# Substitutions in an antibody Fv directed at ribosomal protein uL23

Target, bacterial large ribosomal subunit protein uL23: MTTRAASEIVIGPLITERTYQLYTQGRYTFKVSARASKTEIKKALEEQYESQNIEVKKVNTVHMRGKTRRAFRRIGSGTVGKTTDWKKAIVTLGEGQKIEGLFGSV

Starting Fv, heavy and light variable domains: VH: QVQLQQSGAELVKPGASVKISCKASGYTFTRYIMNWVKQRPGKGLEWIGQINPDRGHANYNGKFKGKATLTADKSSSTAYMQFSSLTSEDSAVYFCARLIKGQNRVMEYWGQGTTLTVSS VL: DIQMTQTTSSLSASLGDRVSISCRASQDISKFVNWYQQKPDGTVKLLIHYTSKLQSGVPSRFSGSGFGTDYSLTITNLEQEDIATYFCQQGFLLNPTFGAGTKLEIK

The site on uL23 comprised a helical stretch containing Glu50, Ser51 and Gln52, the following loop at Asn53, and another loop from Glu95 to Glu100. It offered acidic side chains and exposed backbone groups. Heavy CDR-H2 faced the helix, CDR-H3 reached both loops, and the light chain lay mainly against Glu95 to Glu100.

Numbering is sequential along each chain. Binder residues are labelled heavy or light, and unlabelled residues belong to the target. All structures and binding outcomes were predicted from modelled interfaces, and none was measured.

## Mutant 1

Heavy Gln103→Glu and Asn104→Ser, with light Phe92→Tyr and Leu94→Met, were predicted to bind far worse than the starting design, which remained the running best. No reliable pose emerged. In CDR-H3, heavy Gln103 had hydrogen-bonded to the Glu95 backbone, so a carboxylate there may have been repelled by the nearby acid, although the substitutions were not separated.

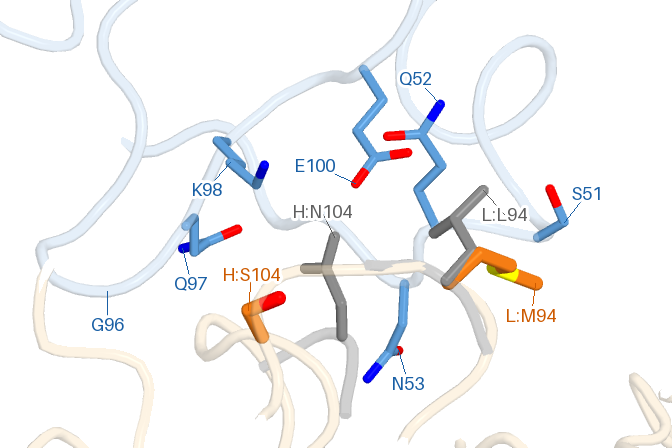
Heavy Asn104→Ser and light Leu94→Met overlaid on the earlier pose near Gln52, Lys98 and Glu100, with old side chains gray, new ones orange and target residues blue. The close-ups each come from a single predicted structure, whose polar contacts are dashed; only those that persist from model to model count as bonds in the text.

## Mutant 2

Heavy Ile100→Lys, Gln103→Ser and Asn104→Ala, with light Leu93→Pro, were predicted to destabilize the complex severely and were discarded. The mutant could not be placed with confidence. Heavy Gln103 and Asn104 had donated hydrogen bonds to the target backbone, and shortening both may have loosened CDR-H3.

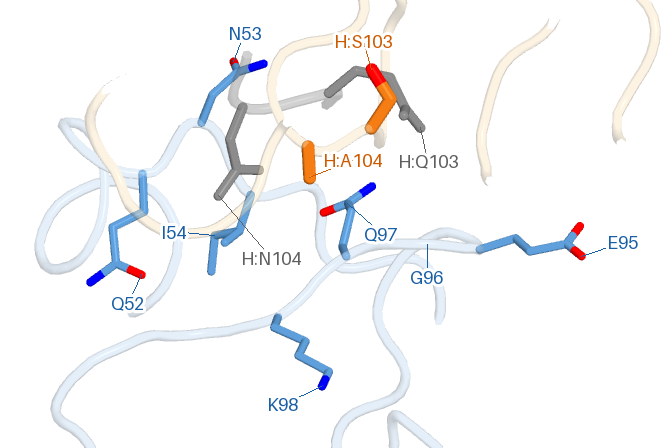
Heavy Gln103→Ser and Asn104→Ala near Gln52, Asn53, Glu95 and Lys98.

## Mutant 3

Heavy Asn52→Val, Ile100→Pro and Gln103→Arg, with light Phe92→Tyr, left predicted binding about the same and were not kept. Heavy Val52 in CDR-H2 still packed against Glu50 but could not supply the former hydrogen bond. The other positions retained their contacts, many made through main-chain atoms, which probably explained their tolerance.

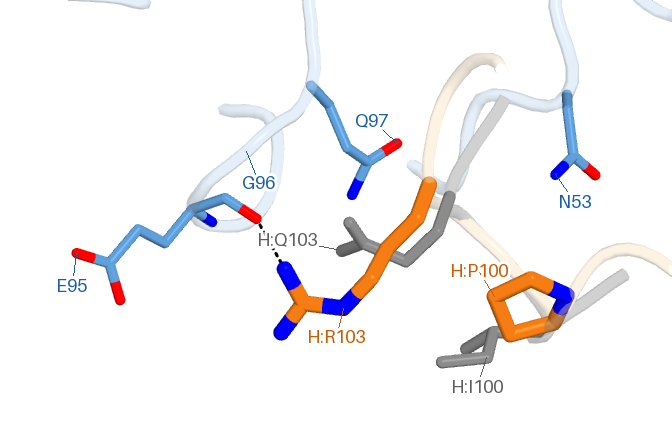
Heavy Gln103→Arg and Ile100→Pro near Asn53 and Glu95.

## Mutant 4

For heavy Ile100→Leu, Lys101→Arg and Arg105→Thr, with light Leu93→Trp, the predicted effect was strongly negative, and the running best stood. The resulting pose was uncertain. Heavy Ile100 had bonded to Asn53 through its backbone, while the other residues had only grazed the target, so the old contacts offered little explanation.

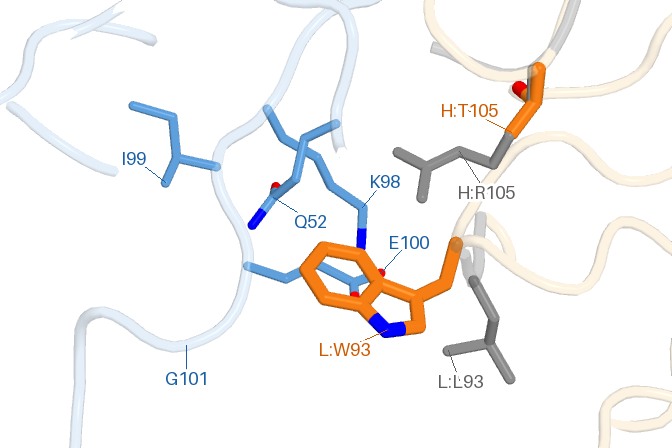
Light Leu93→Trp and heavy Arg105→Thr overlaid on the earlier pose near Gln52 and Glu100.

## Mutant 5

Heavy Ile33→Ser alone was predicted to bind far worse and was dropped. This CDR-H1 isoleucine had packed against Asn53, and with serine no dependable pose remained. The bulky, nonpolar side chain probably provided a support that a small hydroxyl could not replace.

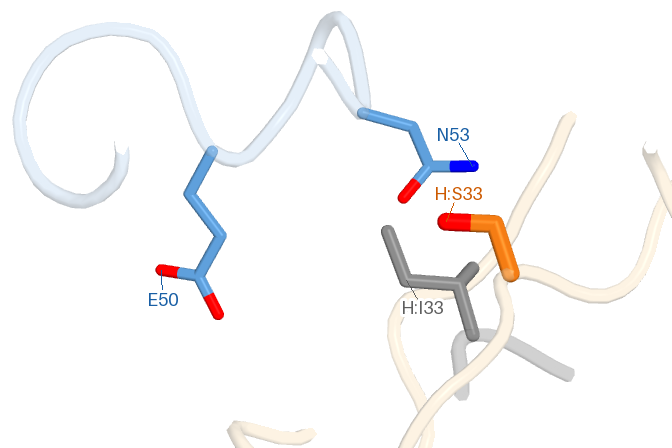
Heavy Ile33→Ser near Glu50 and Asn53.

## Mutant 6

Light Leu93→Lys was predicted to stabilize the complex, and the mutant became the running best. The CDR-L3 leucine had scarcely reached Glu100, whereas the long, positively charged lysine formed a salt bridge with it. Elsewhere, heavy Arg55 gained packing and a salt bridge with Glu47, and heavy Arg105 gained a hydrogen bond to the Ser51 backbone. The benefit may therefore have combined local charge pairing with a wider settling of the interface.

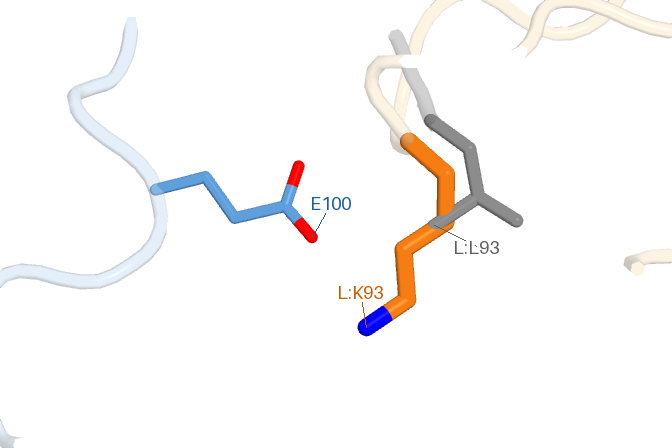
Light Leu93→Lys beside Glu100.

## Mutant 7

With light Phe92→Tyr, the predicted effect was neutral, and the running best was unchanged. Either aromatic residue in CDR-L3 packed against Lys98 and bonded to it through the main chain. The added hydroxyl found no evident partner.

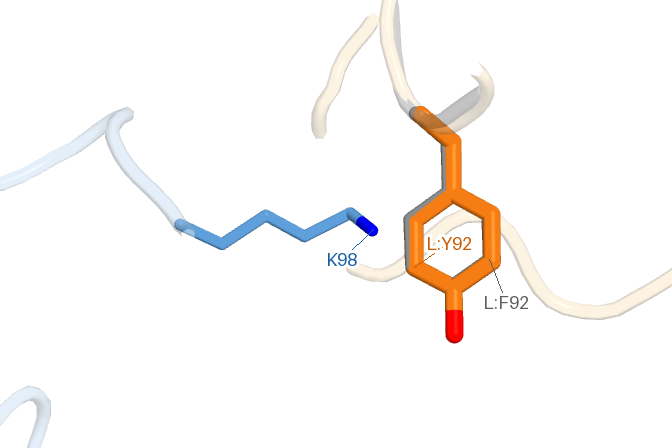
Light Phe92→Tyr beside Lys98.

## Mutant 8

Heavy Asn104→Ala was predicted to bind worse and was not retained. The asparagine had hydrogen-bonded to the backbone of Gln52 and Lys98, linking the two segments of the site. Alanine merely packed against Gln52, and light Phe32 lost its packing on Gln97. The position appeared to need a side chain capable of hydrogen bonding.

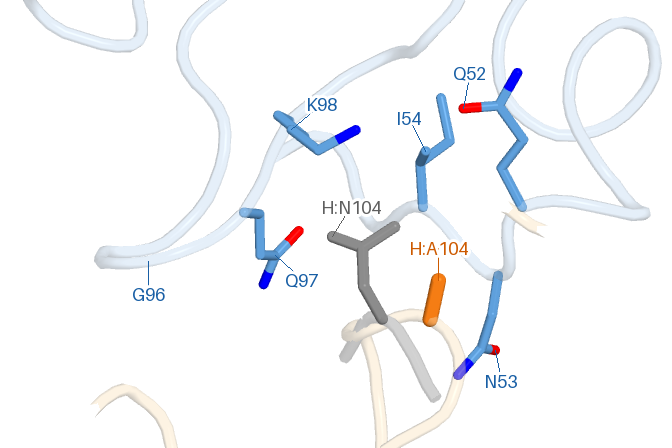
Heavy Asn104→Ala near Gln52, Gln97 and Lys98.

## Mutant 9

Heavy Leu99→Ala and Gly102→Ser, with light Leu94→Tyr, were predicted to destabilize the complex greatly and were set aside. Heavy Leu99 had packed against Asn53, the heavy Gly102 backbone had bonded to Gln97, and light Leu94 had contacted Gln52 and Glu100. Lost packing or new crowding could have contributed, but no trustworthy pose was available to distinguish them.

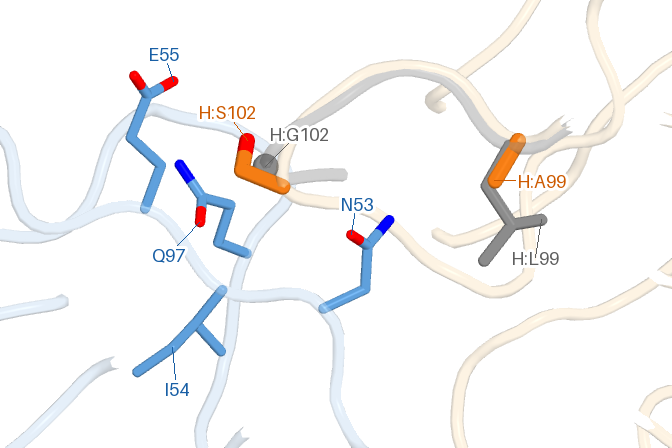
Heavy Gly102→Ser and Leu99→Ala overlaid on the earlier pose near Asn53 and Gln97.

## Mutant 10

The substitution heavy Arg105→Gly had a negative predicted effect, so arginine stayed. Its hydrogen bond to the Ser51 backbone disappeared, and glycine made no persistent contact. Neighbouring heavy Asn104 also lost its bonds to Gln52 and Lys98, suggesting that the arginine helped hold CDR-H3 in position.

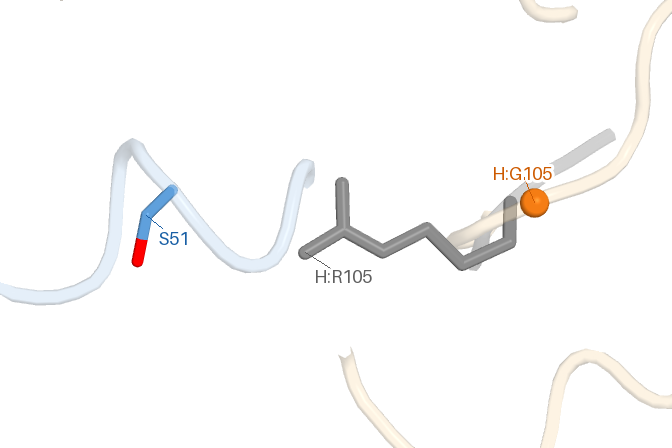
Heavy Arg105→Gly near Ser51.

## Mutant 11

Combining heavy Gln50→Ser and Gly102→Lys with light Tyr50→Phe and Phe92→Gln gave a mutant predicted to bind far worse, which was not pursued. Its placement was unresolved. Heavy serine was probably too short to reach the Ser51 backbone as glutamine had, and light glutamine lacked the ring that had packed against Lys98. Heavy lysine also added bulk near Gln97, and no single cause could be assigned.

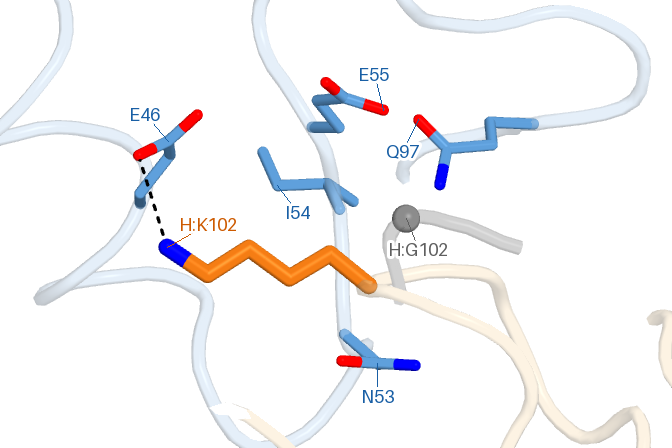
Heavy Gly102→Lys near Asn53, Glu55 and Gln97.

## Mutant 12

Heavy Ile33→Val, Ile100→Phe, Gly102→Leu and Arg105→Lys had a large negative predicted effect, leaving the running best in place. No convincing pose was found. The original residues had contacted Ser51, Asn53 and Gln97. Every mutant that replaced heavy Gly102 fared very poorly, suggesting limited room or a need for glycine's flexibility, but each also carried other substitutions.

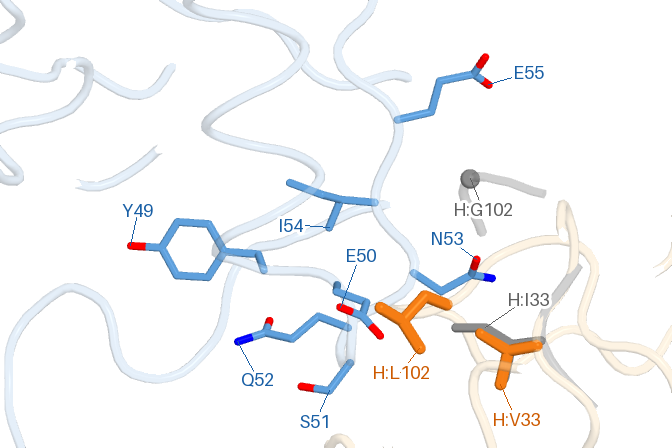
Heavy Gly102→Leu and Ile33→Val overlaid on the earlier pose near Glu50, Asn53 and Glu55.

## Mutant 13

Light Lys93→Tyr was predicted to destabilize the complex, and lysine was kept. Tyrosine packed against Glu100 but could not form the salt bridge. Since lysine had also outperformed leucine, positive charge appeared more useful here than nonpolar or aromatic surface.

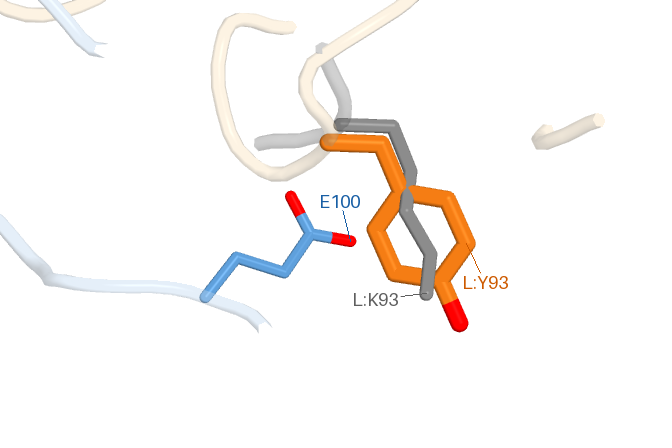
Light Lys93→Tyr beside Glu100.

## Mutant 14

Heavy Asn52→Val and Gln103→Lys, with light Leu94→Met, were predicted to bind better and were carried into the new running best. Heavy Lys103 kept the main-chain bonds to Asn53 and restored a hydrogen bond to the Glu95 backbone that the previous running best had lacked. Heavy Val52 retained only packing on Glu50, and light Met94 kept its backbone bond to Glu100 but lost packing on Gln52.

Heavy Arg105 exchanged its Ser51 bond for a salt bridge with Glu100. Heavy His57 lost its bond to Glu50, and light Lys53 its packing on Glu95. Improved charge complementarity may have outweighed these losses, though no substitution could be credited alone.

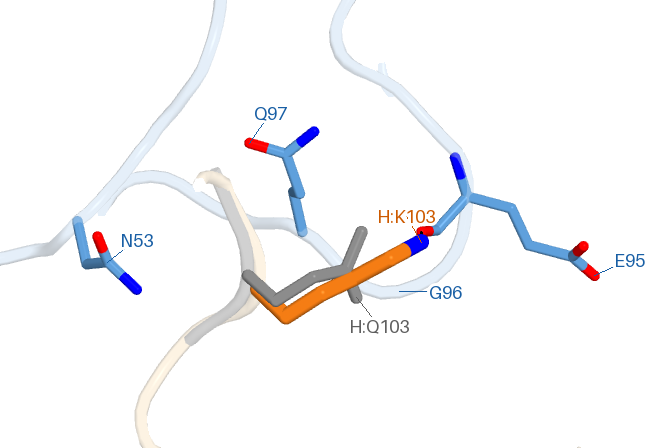
Heavy Gln103→Lys near Asn53 and Glu95.

## Mutant 15

Heavy Arg55→His, Lys101→Asn and Lys103→Asn, with light Phe92→Glu, were predicted to bind much worse and were abandoned. The complex had no well-defined pose. Heavy Arg55 had formed salt bridges with Glu47 and Glu50, and light Phe92 had packed against Lys98. Removing positive charges while adding a carboxylate probably suited this acidic surface poorly.

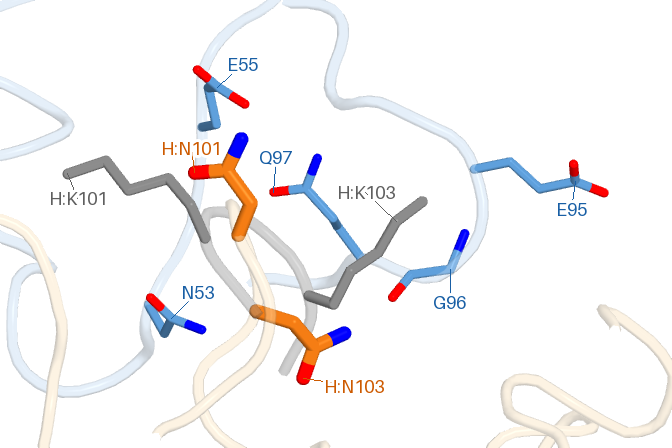
Heavy Lys103→Asn and Lys101→Asn overlaid on the earlier pose near Asn53, Glu55 and Glu95.

## Mutant 16

For heavy Thr30→Glu, Ile100→Lys and Lys103→Arg, with light Met94→Leu, the predicted effect was sharply negative, and none was adopted. No credible pose was obtained, and the old contacts did not explain why. Heavy Arg103 and light Leu94 had been tolerated earlier. Heavy Thr30 in CDR-H1 had made no lasting contact, although an acid there might have been unfavorable at a distance.

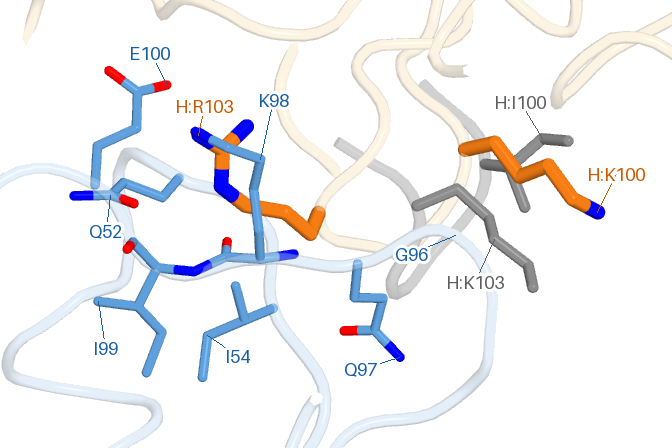
Heavy Lys103→Arg and Ile100→Lys overlaid on the earlier pose near Gly96, Gln97 and Lys98.

## Mutant 17

Heavy Asp54→Arg, Ile100→Lys and Asn104→Ser, with light Phe92→Tyr, were predicted to stabilize the complex and became part of the running best. In CDR-H2, heavy Asp54 had placed a negative charge close to Glu50, and arginine replaced that repulsion with a salt bridge. Heavy Ser104 kept the bond to the Lys98 backbone, lost that to Gln52 and gained a main-chain bond to Gly96. Heavy Lys100 and light Tyr92 preserved the earlier contacts, while heavy Val52 gained packing on Ser51.

The charge reversal was a plausible contributor but was not tested alone. Apart from it, each substitution had appeared in a much poorer mutant, showing how little a combined result revealed about its parts.

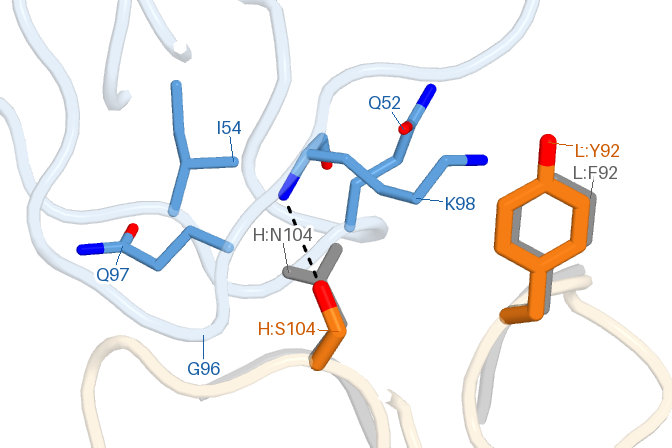
Heavy Asn104→Ser and light Phe92→Tyr near Gln52, Gly96 and Lys98.

## The final design

Mutant 17 was the best design overall: VH: QVQLQQSGAELVKPGASVKISCKASGYTFTRYIMNWVKQRPGKGLEWIGQIVPRRGHANYNGKFKGKATLTADKSSSTAYMQFSSLTSEDSAVYFCARLKKGKSRVMEYWGQGTTLTVSS VL: DIQMTQTTSSLSASLGDRVSISCRASQDISKFVNWYQQKPDGTVKLLIHYTSKLQSGVPSRFSGSGFGTDYSLTITNLEQEDIATYFCQQGYKMNPTFGAGTKLEIK

It carried heavy Asn52→Val, Asp54→Arg, Ile100→Lys, Gln103→Lys and Asn104→Ser, and light Phe92→Tyr, Leu93→Lys and Leu94→Met. It was predicted to bind far better than the starting design, with moderate confidence in the modelled interface.

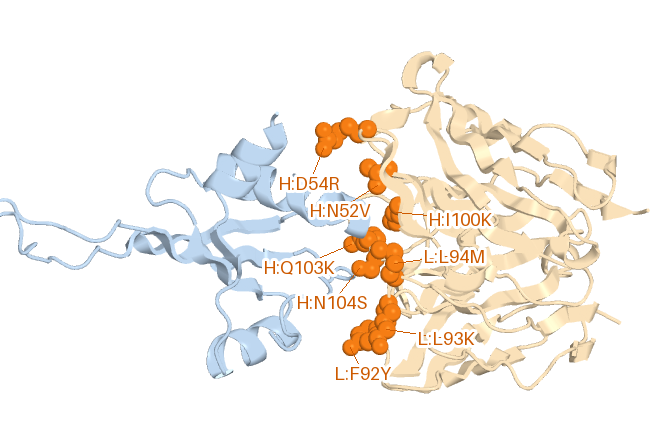
The whole final complex, with the target pale blue, the binder pale orange and side chains that differ from the start shown as orange spheres.

## What the predictions favored

The predictions favored positive side chains facing the target's acids. In the final model, heavy Arg54 paired with Glu50, heavy Arg105 with Glu100, and light Lys53 with Glu95. Light Lys93 was the only single substitution to improve predicted binding, although its salt bridge was not among the final contacts.

They also favored nonpolar bulk against Asn53, supplied by heavy Ile33 and Leu99, and aromatic rings at light 32, 50 and 92 against the loop from Glu95 to Lys98. At light 92, phenylalanine and tyrosine served about equally. The exposed target backbone was met by hydrogen-bond donors at heavy 50, 103 and 104. Heavy 100 acted through its main chain and accepted varied side chains.

The clearest changes to avoid were heavy Ile33→Ser, Asn104→Ala and Arg105→Gly, and light Lys93→Tyr. More tentatively, because the evidence came from combined substitutions, the predictions favored keeping glycine at heavy 102 and adding no acidic residues near this site.